Mutating a minibinder against ribosomal protein uS3

The target is small ribosomal subunit protein uS3.

Target sequence: MGQKTNPIGNRLGIIRTWESRWFAKKGYADQLIEDLKLRKMLKDKLYHAGISKIEIERVGEKVRVLIFAARPGIIIGKKGAEVERLKKEVEEKTGKQANIEIKEVRRPELDAQLVAENVALQIEKRVAYRRAMKRAVASSMRFGAKGIKVSCAGRLAGAEIARTEWYREGRVPLSTFRADIDYGFAEAKTTYGIIGVKVWIFKGEVQPGQYINYNY

Starting binder sequence: FSDEELEDLGLLTLKFVKRVEGEKKRLYVVATMVIERHDDVEKIKVHKANFRVFDEKTGRLLEERTYESRKGVRLRRMLYRLDRLIRRASQ

Predicted starting complex, target first:
């Protein structure tokens, strides 16, 4: 075991974590596309709850959707009314019986998408962009990230000319396939235009014997 | 692709388990793709992909393929290539 694996020669980092788990008897290409479309619809609808990731499991005529959110109460709603509407919408889109579970993100400081959204929000509320970026880097490292890079591009601090500024700590090996790199992107809508916020969080390398482990 | 070029593109990673028809064997699949992001999933383009298929129980690598396209290949078309690779690993 492991002799046919080239763990050092892998080139790509992971920007999006694993999101689909299901068992099917035939090809998965169309199903993977459907899963991606379903995730996009859910992320757009649930933006305000702070969506980290959405896992989809499919068994026969049933679909199970696990939604990881910073603020799960927003998704559930009073007496579960909102999650029940969401369930019906998923059932309509998939044509299958759906079950929706909501999980709380315990360490949003290690979630690249949530970090990116937080930095973008601070910039929209006129927090100095360098301060927001440096706080994000320090916070992620304190919570155990092996590396983080935060990049903001646009008319930073209202500057006439758009530019890119970034801060990095630790390792962010973007060219390594086995690196577990979490990626997030958010936009800050300012009076001077849009500032793009990109976040990469390196969580560690997946070793050959860890192929069945999910490093979230 | 340089590290700078990779930072300007997004990555999409898919991890899933497939049961081989007629057998109890399970496959663990990792697809890592360098993409141009789009709001419309049908318009996502893939510039580089690495597909690895493992025997889930033993962890042994069964198949691996790398693809590159400077112009980009639509995501759906790239996933059909992954589908064919999975079928080969199932035989």
């Amino acid at each position: 075991m492991g002799q046919k694996t080239n763990p050092i020669g892998n080139r790509l980092g992971i920007i999006r974590t694993w999101e689909s788990r299901w068992f099917a008897k035939k090809g998965y290409a169309d199903q993977l596309i459907e899963d991606l479309k379903l995730r996009k619809m859910l992320k757009d609808k649930l933006y305000h709850a702070g969506i980290s990731k959405i896992e989809i499991e499919r068994v026969g005529e049933k679909v199970r959707v696990l939604i990881f959110a910073a603020r799960p109460g927003i998704i559930i709603g009073k007496k579960g009314a909102e999650v029940e509407r969401l369930k019906k919408e998923v059932e309509e889109k998939t044509g299958k019986q759906a079950n929706i579970e909501i999980k709380e993100v315990r360490r949003p400081e290690l979630d690249a998408q949530l970090v990116a959204e937080n930095v973008a929000l601070q910039i929209e509320k006129r927090v100095a962009y360098r301060r927001a970026m440096k706080r994000a880097v320090a916070s992620s490292m304190r919570f155990g990230a092996k590396g983080i890079k935060v990049s903001c591009a646009g008319r930073l601090a209202g500057a006439e000319i758009a530019r890119t500024e970034w801060y990095r700590e630790g390792r962010v090996p973007l060219s390594t396939f086995r690196a577990d790199i979490d990626y997030g992107f958010a936009e800050a809508k300012t009076t001077y235009g849009i500032i793009g916020v990109k976040v990469w969080i390196f969580k560690g390398e997946v070793q050959p014997g860890q192929y069945i482990n999910y490093n979230y | 692709f340089s590290d700078e070029e990779l930072e300007d593109l997004g990555l999409l990673t898919l991890k899933f388990v497939k049961r081989v028809e007629g057998e109890k064997k399970r496959l663990y699949v990792v697809a890592t793709m360098v993409i141009e992001r789009h709001d419309d999933v049908e318009k996502i383009k893939v510039h580089k992909a690495n597909f690895r298929v493992f025997d889930e129980k033993t962890g042994r690598l069964l198949e691996e393929r790398t693809y590159e396209s400077r112009k980009g290949v639509r995501l759906r078309r790239m996933l059909y290539r992954l589908d064919r690779l999975i079928r080969r690993a199932s035989q």

Every structure here is a model, and every verdict on binding is a prediction drawn from the modeled interface, not a measurement.

Round 1. K18A makes the starting design a better predicted binder. On the binder's first strand, Lys18 rests against target Tyr28, and alanine keeps that contact. The binder shifts, bringing its Leu14 against target Ile15 and its Phe16 against target Thr17. The long, charged side chain appears dispensable, and removing it may let the strand settle more comfortably. K18A is carried forward.

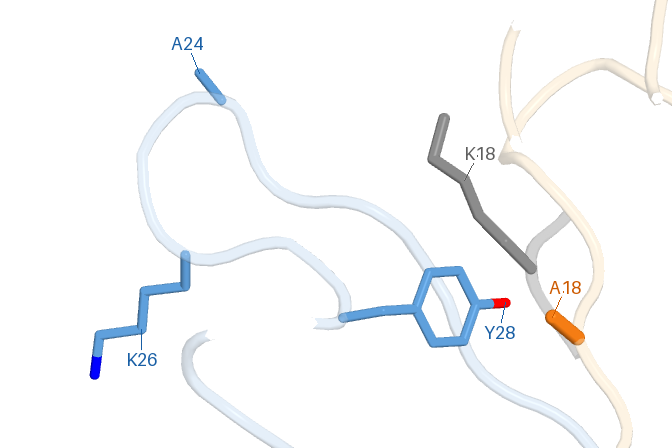
K18A near target Ala24, Lys26 and Tyr28, with the old side chain in gray, the new one in orange and target residues in blue. Here and below, any dashes link polar atoms that lie close in one sampled model; a bond that most other predictions lack is treated as absent in the text.

Round 2. K15E and V17S together are predicted to destabilize the complex relative to the best design so far. On the first strand, binder Lys15 touches target Ile14 and forms a salt bridge with target Asp180. Glu15 pairs with target Arg11 instead, and the binder sits differently. Binder position 17 only grazes the target as either valine or serine. The charge reversal is a plausible cause, but this round cannot separate the mutations. Neither is kept.

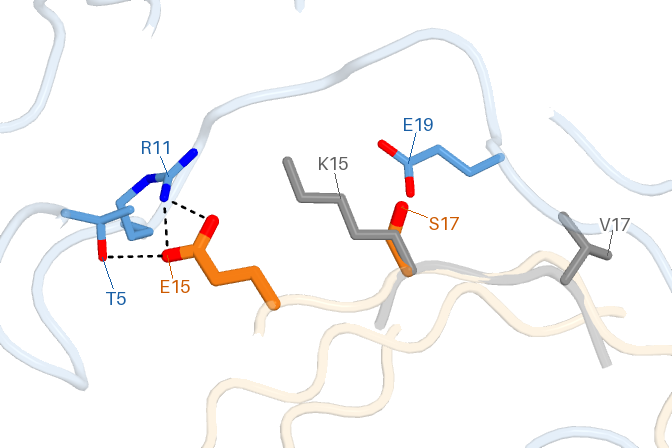
K15E and V17S near target Thr5, Arg11 and Glu19, with the old binder laid onto the new pose.

Round 3. Combining D3E with R37E gives a better predicted binder. In the binder's first helix, Asp3 has no steady partner, whereas the longer Glu3 reaches target Arg168 for a salt bridge. Binder loop residue Arg37 hydrogen-bonds to target Tyr183 but lies near the positive target Lys198. Glu37 only brushes the tyrosine, yet removes that like-charge pairing. The contacts gained in round 1 lapse. Either electrostatic change could account for the improvement, and both mutations are kept.

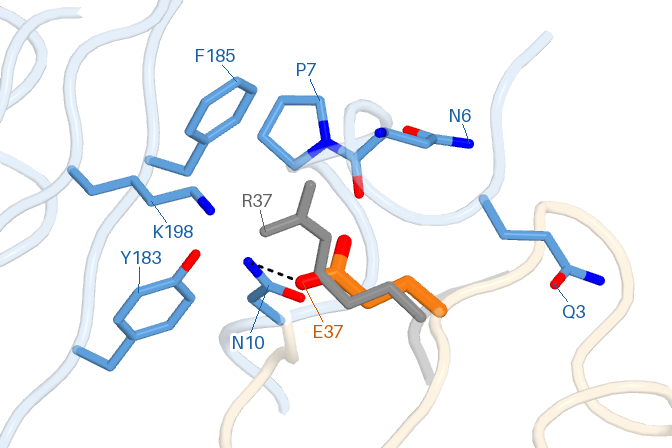
R37E with target Tyr183, Phe185 and Lys198 among its surroundings.

Round 4. E21D leaves predicted binding about the same. Binder loop residue Glu21 lies against target Phe23 and shares a backbone hydrogen bond with target Trp22, while the shorter Asp21 merely skims target Lys25. Binder Arg19 also ceases to sit close to the like-charged target Arg21, which might offset the lost contacts. Glu21 stays.

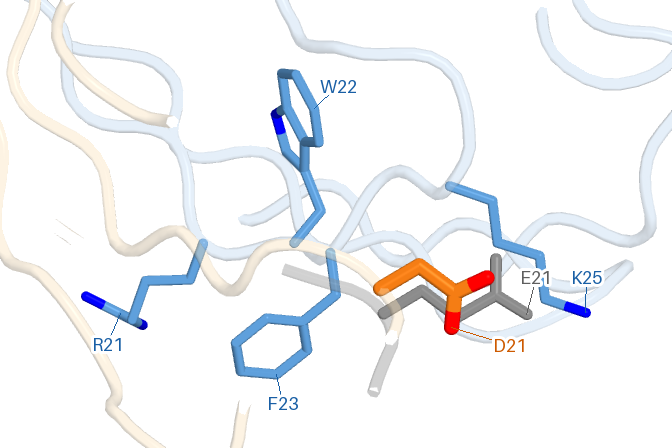
E21D beside target Arg21, Trp22, Phe23 and Lys25.

Round 5. With D8W, the predicted stability of the complex hardly changes. Aspartate and tryptophan alike make only glancing contact with target Lys198 from the binder's first helix, so the large ring seems to find no pocket to fill. Elsewhere, binder Val17 meets target Tyr214 and binder Phe54 meets target Pro208, while binder Leu6 leaves target Ser175. The mutation is not adopted.

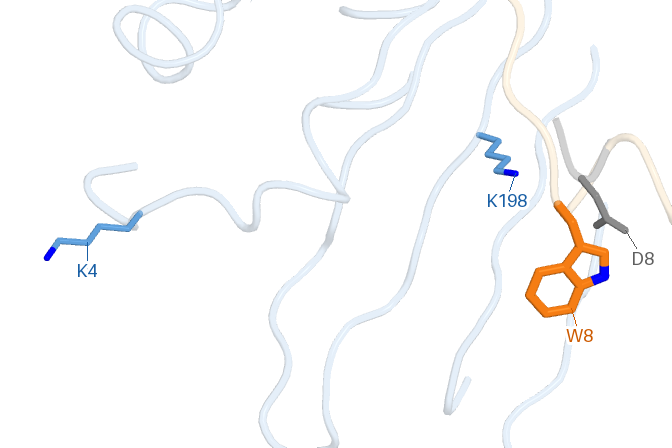
D8W near target Lys4 and Lys198.

Round 6. E7M is predicted to stabilize the complex. Glu7, in the binder's first helix, forms a salt bridge with target Lys149. Methionine still lies along that lysine and keeps the backbone hydrogen bond to target Lys198, but also reaches target Trp166 and Trp200. Its flexible, nonpolar side chain suits aromatic rings, which probably explains the gain. Binder Glu3 takes over the salt bridge to target Lys149, although binder Lys15 loses its own to target Asp180. Met7 joins the best design so far.

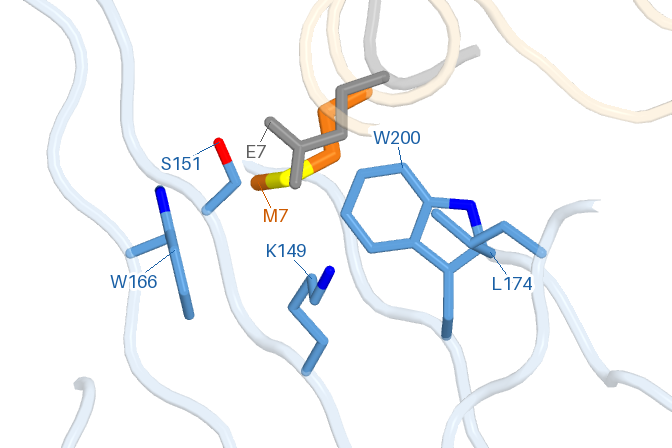
E7M among target Lys149, Trp166, Leu174 and Trp200.

Round 7. K15E on its own yields a far poorer predicted binder. The backbone hydrogen bond between binder Lys15 and target Ile14 disappears, and Glu15 only skirts the target stretch from Ile15 to Trp18. The binder shifts: its Glu23 gains a salt bridge with target Lys25, but its Glu3 loses target Arg168 and its Leu6 loses target Leu174 and Ser175. Lysine evidently matters even without a steady salt bridge, perhaps by helping to position the strand. It is retained.

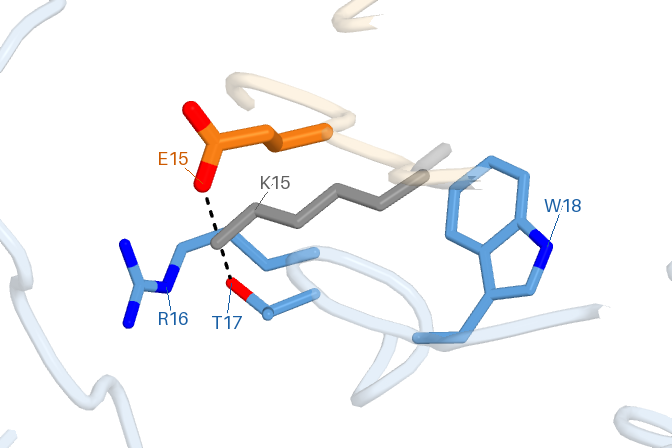
K15E near target Arg16, Thr17 and Trp18, with the old binder superimposed on the new pose.

Round 8. D8E is predicted to destabilize the complex severely. In the best design so far, the backbone of binder Asp8 hydrogen-bonds to target Lys198. Glu8 has no lasting contact, and the binder moves, its Tyr28 meeting target Ile212. The lost bond may contribute, but the contacts do not really explain why one extra methylene group costs so much when tryptophan is tolerated. Asp8 stays.

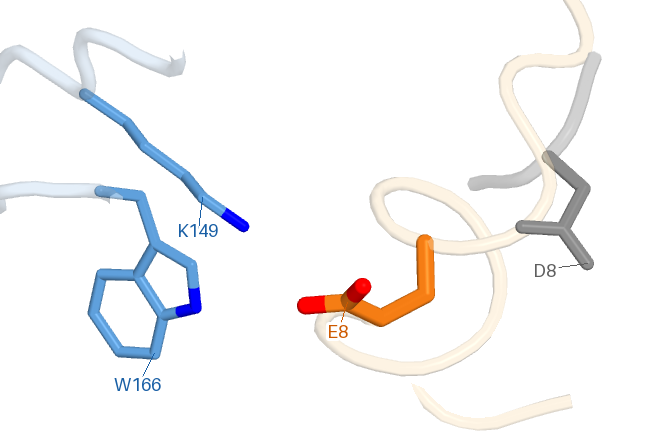
D8E with target Lys149 and Trp166, the old binder laid onto the new pose.

Round 9. The pair V20Y and L61H makes a much poorer predicted binder. Both positions lie in binder loops and start without steady target contacts. Tyr20 reaches target Ala24, Lys25 and Tyr28, while His61 finds no partner. The pose shifts, and binder Val17 meets target Trp18. The tyrosine might push the binder out of place, or the histidine might disturb its fold, but the added contacts do not explain the decline. Both mutations are dropped.

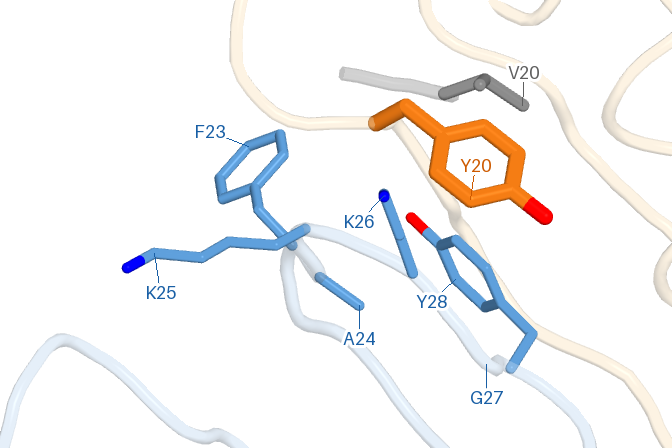
V20Y beside the target stretch from Phe23 to Tyr28.

Round 10. R19L with F54L is predicted to destabilize the complex greatly. Binder loop residue Arg19 makes a backbone hydrogen bond to target Tyr28. Leu19 instead bonds backbone to backbone with target Ser20 and Trp22 and leans on target Arg21. Position 54, on the binder's third strand, has no steady contact either way. As the binder shifts, its first helix loses the salt bridge to target Lys149 and the backbone bonds to target Lys198, which may outweigh the loop's gains. Neither mutation is tested alone, and neither is kept.

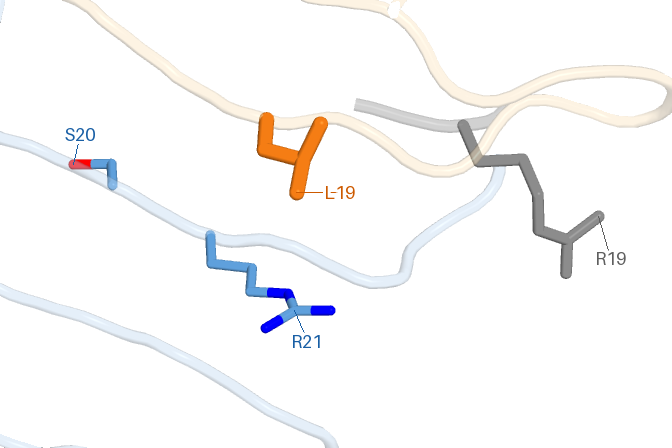
R19L near target Ser20 and Arg21, with the old binder overlaid on the new pose.

Round 11. F16Y produces a comparable predicted binder. On the binder's first strand, Phe16 nestles against target Ile15, Tyr28 and Leu32, and tyrosine keeps the latter two. The aromatic ring they share appears to do the work, with no evident benefit from the hydroxyl. Phe16 remains.

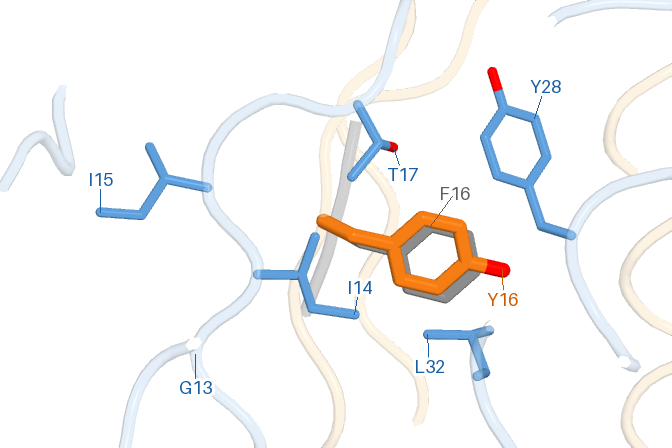
F16Y among target Ile15, Tyr28 and Leu32.

Round 12. V34F creates a better predicted binder. Val34, on the binder's second strand, makes no steady target contact, but phenylalanine extends to target Leu174, plausibly filling a nonpolar gap. The pose adjusts, restoring the salt bridge from binder Lys15 to target Asp180 and bringing binder Phe54 onto target Pro208. The gain comes despite binder Arg19 again approaching target Arg21. Phe34 is carried forward.

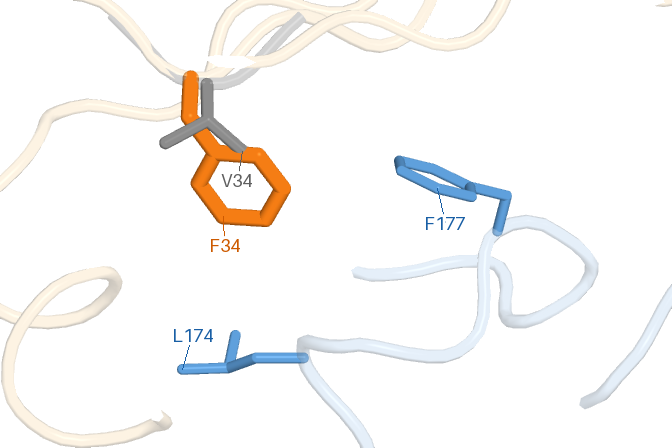
V34F beside target Leu174 and Phe177.

Round 13. Together, T32F and R76K give a poorer predicted binder. On the binder's second strand, Thr32 touches target Phe177, and Phe32 adds target Ala179 and Val206. In the binder's second helix, Lys76 preserves arginine's salt bridge to target Asp30 and its contact with target Ile33, while no longer crowding target Lys37. These changes look favorable, so the contacts leave the result unexplained, and either mutation could be responsible. Both are set aside.

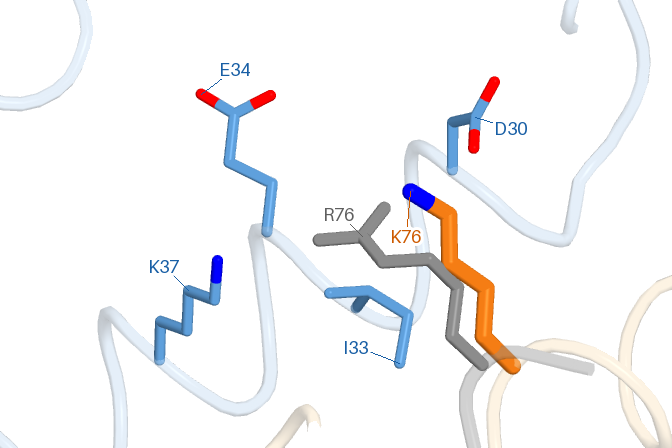
R76K near target Asp30, Ile33, Glu34 and Lys37.

Round 14. A18G is predicted neither to stabilize nor to destabilize the complex appreciably. Without alanine's methyl group, binder position 18 scarcely reaches target Tyr28. Binder Phe54 leaves target Pro208, while binder Arg19 draws away from the like-charged target Arg21. Read alongside round 1, this suggests that being rid of lysine matters more here than the methyl contact. Ala18 stays.

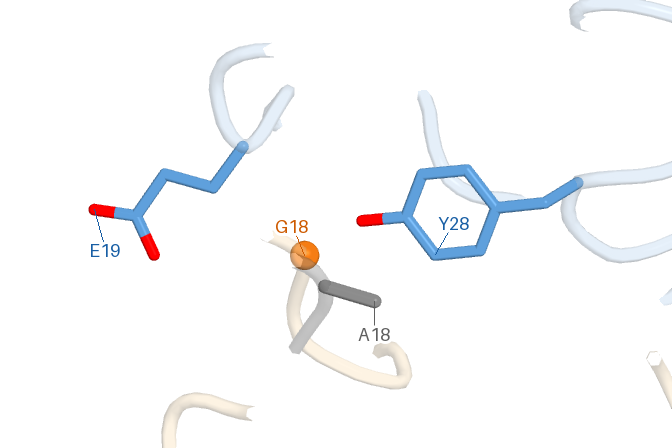
A18G with target Glu19 and Tyr28.

Round 15. D8Y makes little difference to predicted binding. Binder Tyr8 keeps the hydrogen bond to target Lys198, which uses the binder's backbone and so needs no particular side chain. Binder Glu3 also picks up a contact with target Leu174. As with tryptophan, an aromatic ring here seems tolerated but unrewarded, and Asp8 is retained.

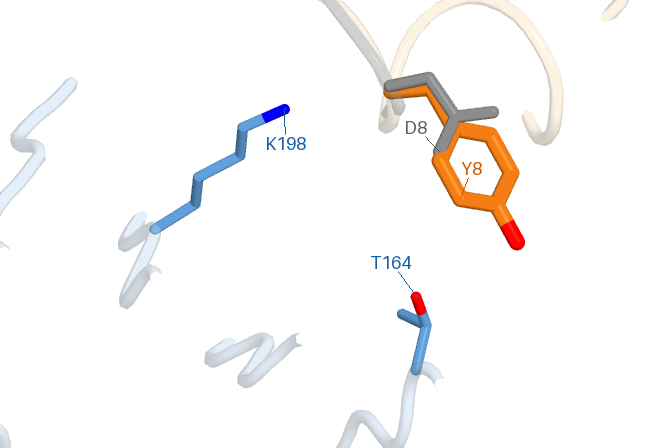
D8Y near target Thr164 and Lys198.

Round 16. K15E, now in the design carrying Phe34, is predicted to destabilize the complex sharply. Binder Lys15 gives up its contact with target Ile14 and its salt bridge with target Asp180, and Glu15 pairs with target Arg16. The binder shifts, and its Glu3, Leu6 and Met7 lose their respective links to target Lys149, Leu174 and Trp166. The reversed charge seems to draw the strand toward another partner at the first helix's expense. Lys15 stays.

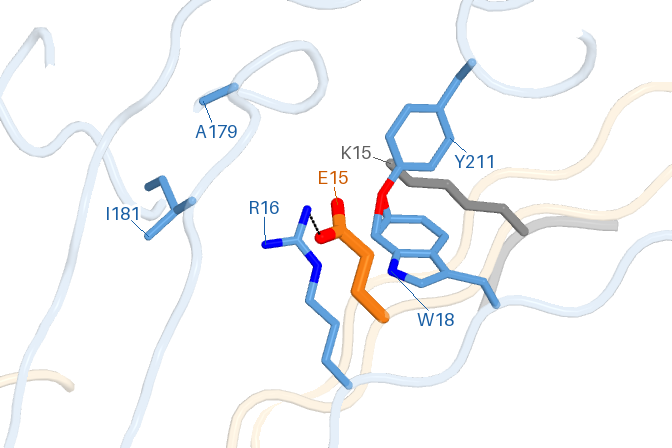
K15E near target Arg16, Trp18 and Ile181, with the old binder laid onto the new pose.

The best design overall comes from round 12. It carries D3E, E7M, K18A, V34F and R37E, and is a far better predicted binder than the start, with a confidently modeled interface.

Final binder sequence: FSEEELMDLGLLTLKFVARVEGEKKRLYVVATMFIEEHDDVEKIKVHKANFRVFDEKTGRLLEERTYESRKGVRLRRMLYRLDRLIRRASQ

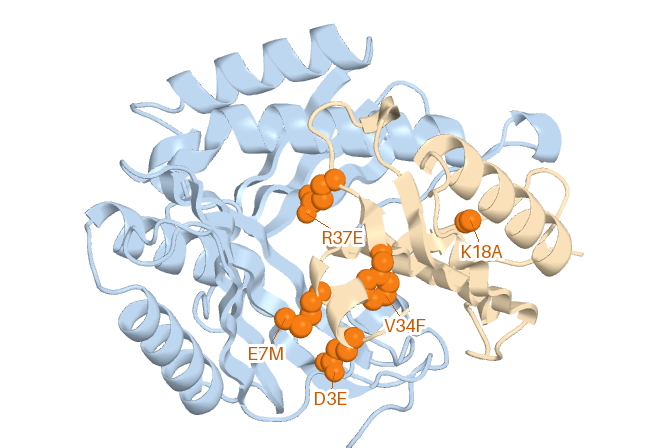
The whole final complex, with the target in pale blue, the binder in pale orange and side chains that differ from the start as orange spheres.

Against this target, the predictions favor nonpolar side chains long enough to reach its hydrophobic patches: methionine at binder position 7 for target Trp166 and Trp200, and phenylalanine at 34 for target Leu174. Beside target Tyr28, they favor a small residue at binder position 18 and accept phenylalanine or tyrosine at 16. The binder's second helix also covers target Ala29, Leu32 and Ile33 and pairs with target Asp30, though none of its residues is tested alone.

Among charged residues, the predictions favor lysine at binder position 15, facing target Asp180. Glutamates at binder positions 3 and 37, which end up bonded to target Lys149 and Tyr183, are supported only as a pair. The clearest things to avoid are glutamate at binder position 15 or 8, along with the combinations V20Y with L61H, R19L with F54L and, less severely, T32F with R76K. New local contacts are not enough, because a mutation can add them and still weaken predicted binding across the interface as a whole.